# Minibinder variants against a CheW-like domain-containing protein

The target is a CheW-like domain-containing protein from Bacillota.

Target sequence: MKKVYLKEEFKKLNEYPIEVIENIRGTISILNKAYGIDRDIESDLGGYIVIAENIVDIEILKQDKLQGLIPEYTDIIECSEGVNWTSSLFLLSSDYAIVVVTTEELSKFLLE

Starting binder: SERLRRRQSFFGRNIYFVAKKADKDLADQIADILYDPGKRERARRLVSKMAAKMPERKAKFLIAALEYFQENLLQ

Backbone model:
Amino acid sequence: MKKVYLKEEFKKLNEYPIEVIENIRGTISILNKAYGIDRDIESDLGGYIVIAENIVDIEILKQDKLQGLIPEYTDIIECSEGVNWTSSLFLLSSDYAIVVVTTEELSKFLLE
Amino acid sequence: SERLRRRQSFFGRNIYFVAKKADKDLADQIADILYDPGKRERARRLVSKMAAKMPERKAKFLIAALEYFQENLLQ
Repeated sequence: MKKVYLKEEFKKLNEYPIEVIENIRGTISILNKAYGIDRDIESDLGGYIVIAENIVDIEILKQDKLQGLIPEYTDIIECSEGVNWTSSLFLLSSDYAIVVVTTEELSKFLLE
Repeated sequence: SERLRRRQSFFGRNIYFVAKKADKDLADQIADILYDPGKRERARRLVSKMAAKMPERKAKFLIAALEYFQENLLQ
């Protein structure tokens, strides 16, 4: 799985559909505006975005961070080519915000 | 463009679903005007009124999401 910190300038245009990249950029903007989060690249205090690429990534997230939480908000990212993706906002009790970006198929295991 | 319109519509639906849990009547009023560029200020006032009825963390996200939508997707 890949973590995207809120101070990180997201430039990985060739790894993901453009719609996913734009959603991640918008999410960075929204989280920074909402929570005023200034983070070092290796800090997860206050929140981050995670790109989950397989079922193992999903299981680790559910076990380590999400622990039965449901998302406050889920956005479906319609891609012009390939499969659709999702972006799910989780608000943790510690004031952390975790946004999980993954494919629509994998999101079914996230939301179980 | 169609891609932009899909993002505008979808983003707006998610704002509505969050708002509906707090106050359905106010959420319906927001939905009626959310996509009208001529009513941006009224939409901001209604969303702020809705945000006042939510836990602070959700309220901050809702307000920021509306501002992002109006600045980047509504136009």

Every structure and effect described here is computed rather than measured.

## F17S

What happens when serine replaces F17 in the binder's first helix?

Result: The candidate ranks far better than the starting design, and F17S is carried forward. F17 has no stable target contact, and S17 only grazes target Y73. Elsewhere, binder R3, R7 and F10 gain contacts with target I18, E22 and S87, respectively, so removing the ring may let the helix settle more closely.

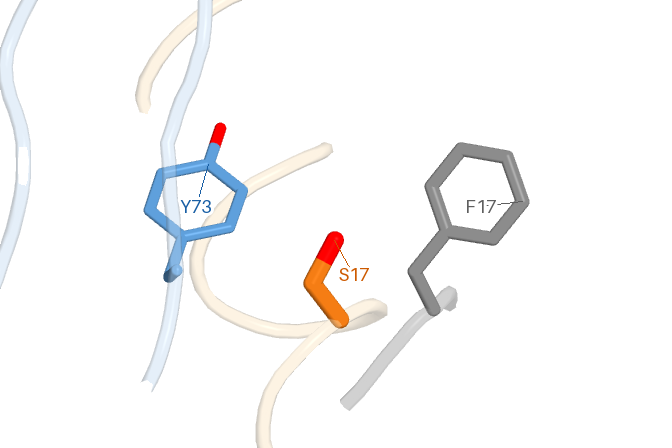
F17S beside target Y73, with the old side chain in gray, the new one in orange and target residues in blue. Throughout, dashed lines are the polar contacts of just the one model drawn; the description keeps to bonds found in a majority of the models.

## Y68Q

How does glutamine fare in place of binder Y68, in helix 4?

Result: It is strongly disfavored by the calculation, and Y68 stays. Tyrosine lies across target G26, S29 and I30, whereas glutamine reaches only S29, and helix 1 loses contacts with target I18, E19 and E22. A flexible amide is probably a poor cover for the flat surface beside a glycine.

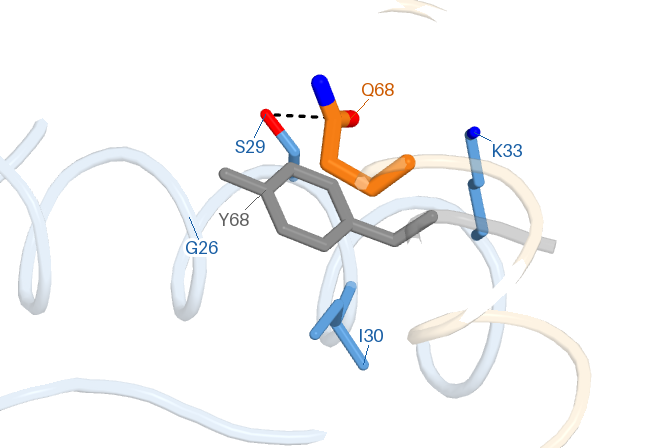
Y68Q with target G26, S29, I30 and K33.

## F11M

What does methionine do at binder position 11, in helix 1?

Result: Predicted affinity decreases sharply, so the mutation is dropped. F11 rests against target N23, G26 and I30, while methionine keeps only I30. Its neighbor F10 also loses target N23 and S87. Hydrophobic character alone seems insufficient here.

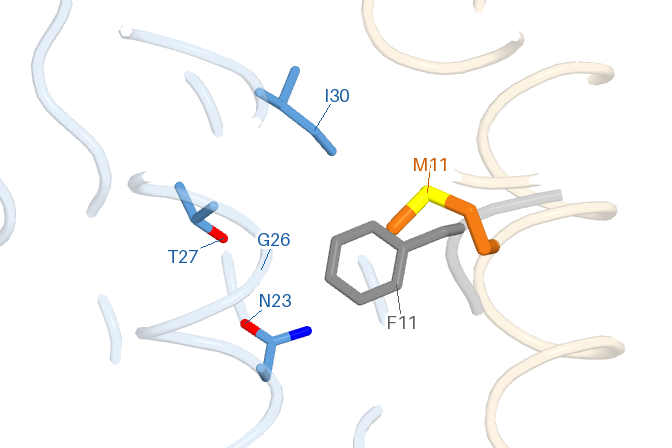
F11M with target N23, G26, T27 and I30.

## F11S

How does serine compare with phenylalanine at the same position?

Result: This candidate ranks far worse than the best design so far. S11 makes no lasting target contact. It is probably too short and polar to cover the stretch of target helix from N23 to I30.

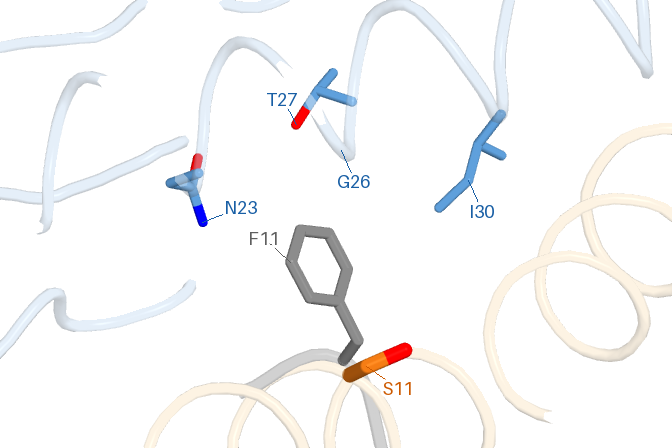
F11S near target N23, G26, T27 and I30.

## F11L

What if binder F11 becomes leucine?

Result: The candidate is predicted to bind much more weakly, and F11 remains. Like methionine, leucine retains target I30 but misses N23 and G26, suggesting that a branched chain cannot reproduce the ring's broad face.

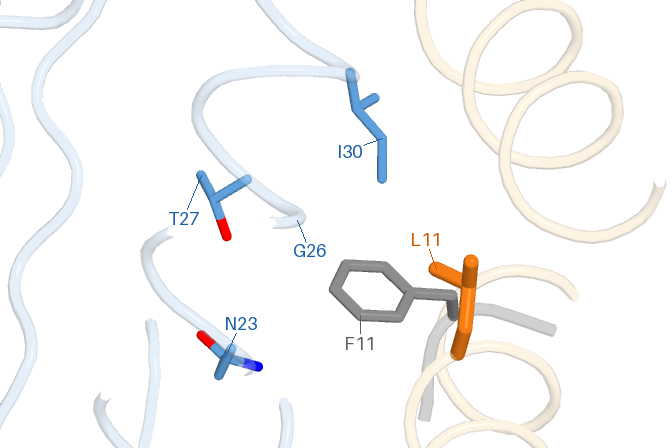
F11L alongside target N23, G26, T27 and I30.

## A64L

What is the effect of leucine in place of binder A64, in helix 4?

Result: The calculation strongly disfavors it, and alanine is kept. A64 nestles against target I30, K33 and A34, where a larger side chain plausibly lacks room. The variant cannot be placed reliably on the target, so crowding remains an inference.

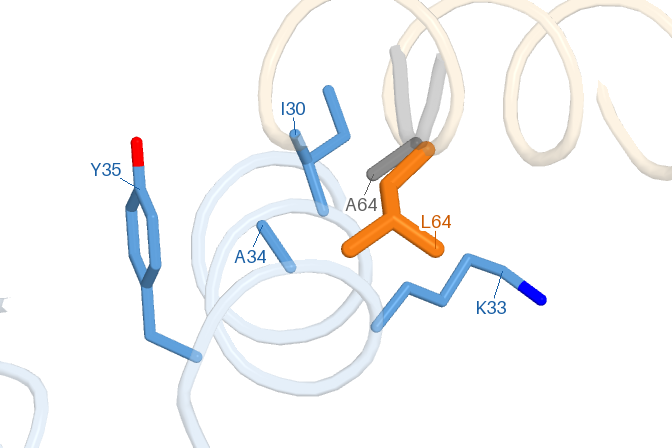
A64L laid onto the earlier design's pose, with target I30, K33, A34 and Y35.

## F11N

How does asparagine fare at binder position 11?

Result: It ranks far worse and is set aside. Its binding arrangement is too uncertain to assign contacts, but a small amide presumably cannot replace the ring's packing against target N23, G26 and I30.

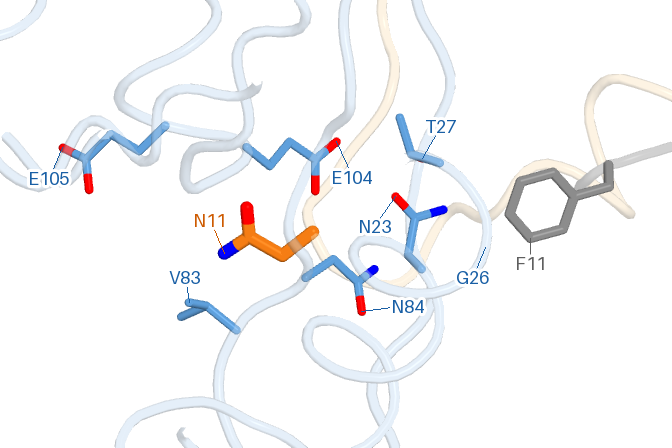
F11N laid onto the earlier design's pose, with target residues including N23, G26 and T27.

## F61M

What follows from exchanging binder F61, in helix 4, for methionine?

Result: Predicted affinity decreases greatly, so F61 stays. Its ring sits on a hydrophobic patch formed by target I30, L31 and L89. A thinner, flexible chain may fill that space poorly, although the variant's modelled position is too uncertain to show this.

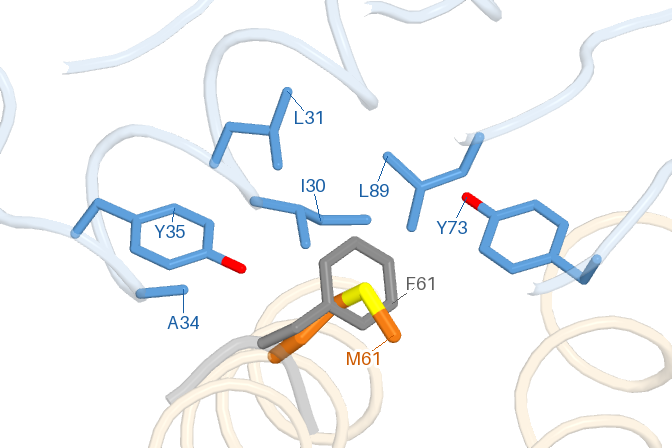
F61M with target I30, L31, A34, Y35, Y73 and L89.

## N14M

What happens when methionine replaces binder N14, in helix 1?

Result: The candidate is predicted to bind more tightly, and N14M joins F17S in the best design so far. Both side chains lie against target Y73, and M14 adds a backbone hydrogen bond to it in this model. Binder F10 also gains Y73, while R3 gains target E19 and E22. Methionine's nonpolar chain may suit the aromatic surface better than an amide does.

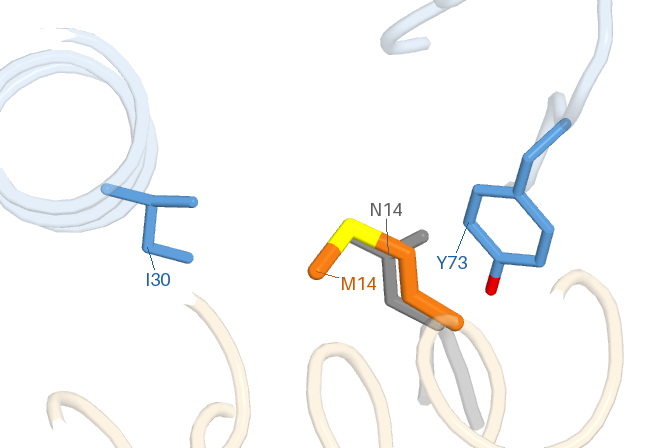
N14M with target I30 and Y73.

## S9R

How does arginine compare with binder S9, in helix 1?

Result: The ranking is about the same, and S9 is retained. Serine has no regular target partner, whereas arginine forms a salt bridge with target E78. Competition from water may leave this charge pair with little net benefit.

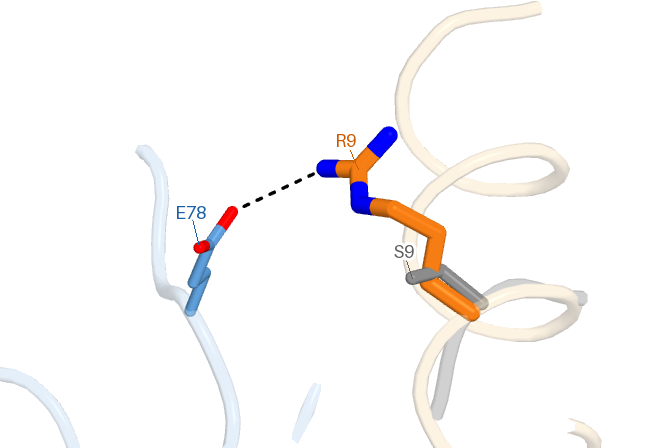
S9R beside target E78.

## F11V

What does valine do in place of binder F11, now with M14 present?

Result: It ranks worse, and F11 is kept. Valine touches target I30 but loses N23 and G26, again pointing to the value of the ring. Binder M14 gains contact with I30 and may partly compensate, but the other substitutions at position 11 lack M14 and are not directly comparable.

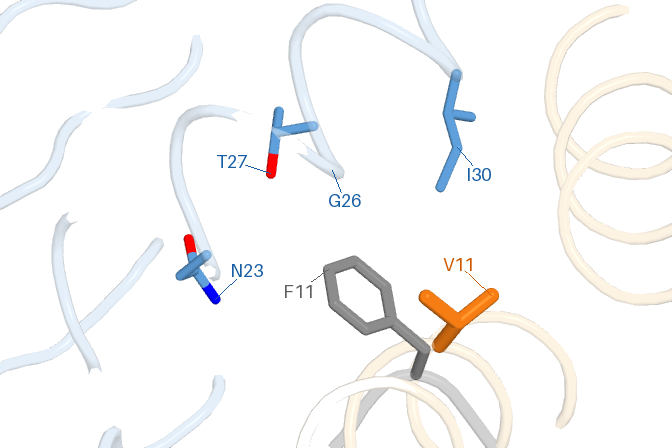
F11V with target N23, G26, T27 and I30.

## S48A/R57Y

What comes of pairing S48A in binder helix 3 with R57Y in helix 4?

Result: The pair is favored by the calculation, and both mutations are carried forward. Position 48 has no consistent target contact before or after. R57 lies against target Y35, S93 and S94 and hydrogen-bonds to the S93 backbone. Y57 instead covers target L91, L92, S93 and D95, keeping the backbone hydrogen bond to Y35. Nearby, binder K60 gains target D95, and binder F61 takes over from K58 against target L91. The ring may suit these leucines, but neither mutation is tested alone, so the gain belongs to the pair.

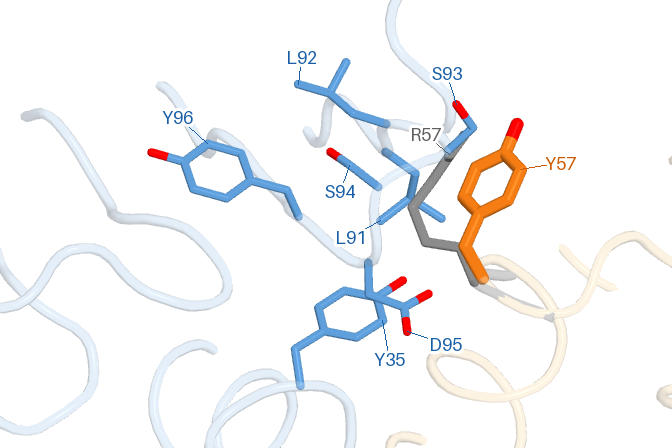
R57Y with target Y35 and L91 through Y96.

## Y68I

How does isoleucine fare at binder position 68?

Result: The candidate is predicted to bind far more weakly, so Y68 remains. Isoleucine keeps target S29 and I30 and adds K33, but loses G26. Binder F10 gains target G26, T27 and I30, while R3 and R7 lose packing against target E22. As with glutamine, helix 1 appears to shift when the ring is absent.

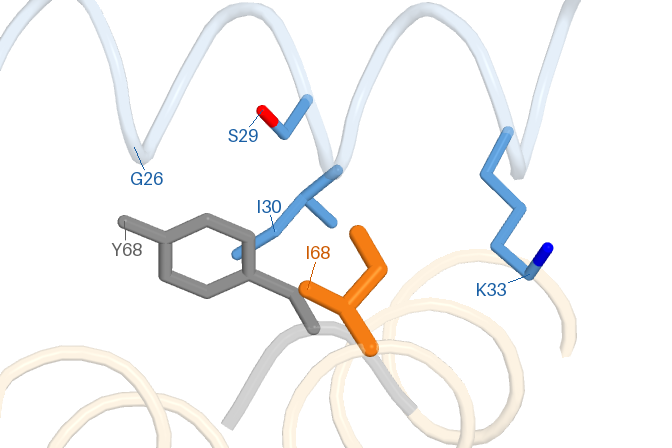
Y68I near target G26, S29, I30 and K33.

## A65G

What if binder A65, in helix 4, becomes glycine?

Result: Predicted affinity is essentially unchanged, and A65 stays. Alanine's methyl group rests on target I30, which glycine hardly reaches. This small contact seems dispensable, perhaps because several other binder residues also cover I30.

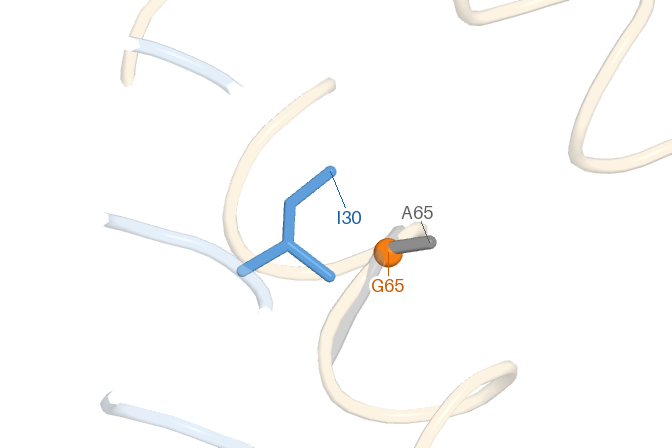
A65G beside target I30.

## R3L

What is the effect of leucine in place of binder R3, near the start of helix 1?

Result: The calculation shows no clear preference, so R3 is kept. Leucine still touches target E19 and E22 but gives up I18, and the salt bridges from binder R3 and R7 to E22 disappear. These peripheral charge pairs apparently contribute little.

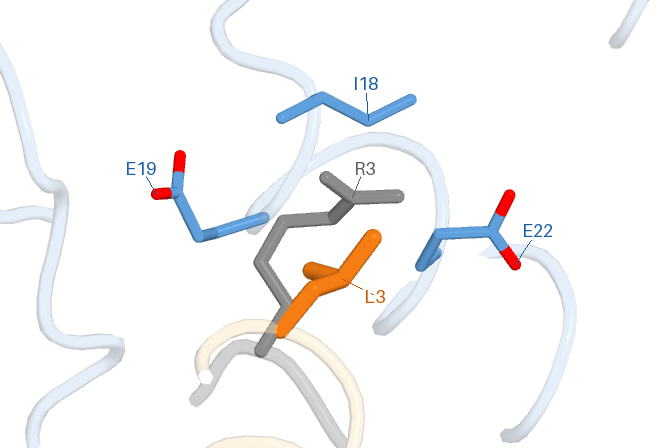
R3L with target I18, E19 and E22.

## F10Y/Y68F

What happens when the binder gains a hydroxyl at position 10 and loses one at position 68?

Result: The candidate ranks about level with the best design so far, and neither mutation is adopted. Y10 keeps target N23, Y73, D75 and I76 but loses I77 and S87. F68 keeps target G26, S29 and I30 and adds K33. The ring at 68 probably matters more than its hydroxyl, though the two mutations could offset each other.

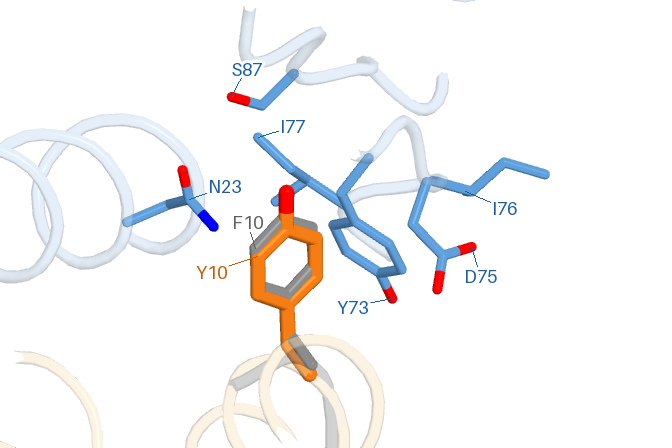
F10Y with target N23, Y73, D75, I76, I77 and S87.

## F17S/N14M/S48A/R57Y

The best design overall carries these four mutations. It ranks far better than the start, and its interface is predicted with confidence.

Final sequence: SERLRRRQSFFGRMIYSVAKKADKDLADQIADILYDPGKRERARRLVAKMAAKMPEYKAKFLIAALEYFQENLLQ

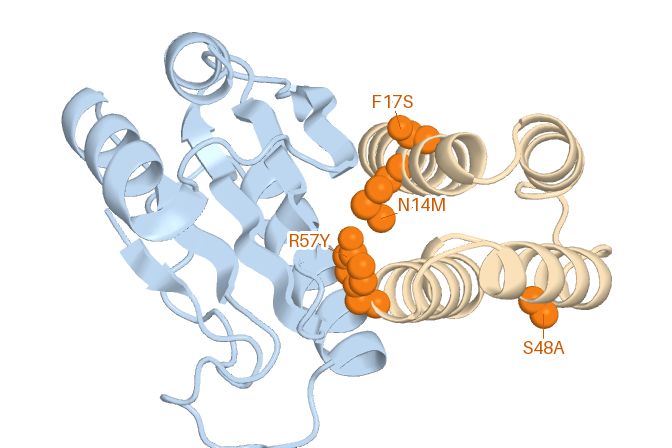
The final complex, with the target in pale blue, the binder in pale orange and side chains that differ from the start as orange spheres.

What does this target want from a binder?

The predictions favor aromatic rings from binder helices 1 and 4 gathered around target I30. F11 and Y68 cover the surface at target G26, while F61 reaches target L31, L89 and L91. Every nonaromatic replacement tried at these three positions is disfavored, even the hydrophobic ones. Beside them, position 64 appears to need a small side chain such as alanine.

Around this core, the predictions favor methionine at 14 and a small residue such as serine at 17, both facing target Y73. Tyrosine at 57, against target L91 and L92, is favored in combination with alanine at 48.

Adding or removing peripheral salt bridges through positions 3 and 9 makes little computed difference, as does trimming position 65. The changes to avoid, according to the predictions, are removing a ring at 11, 61 or 68 and placing bulk at 17 or 64.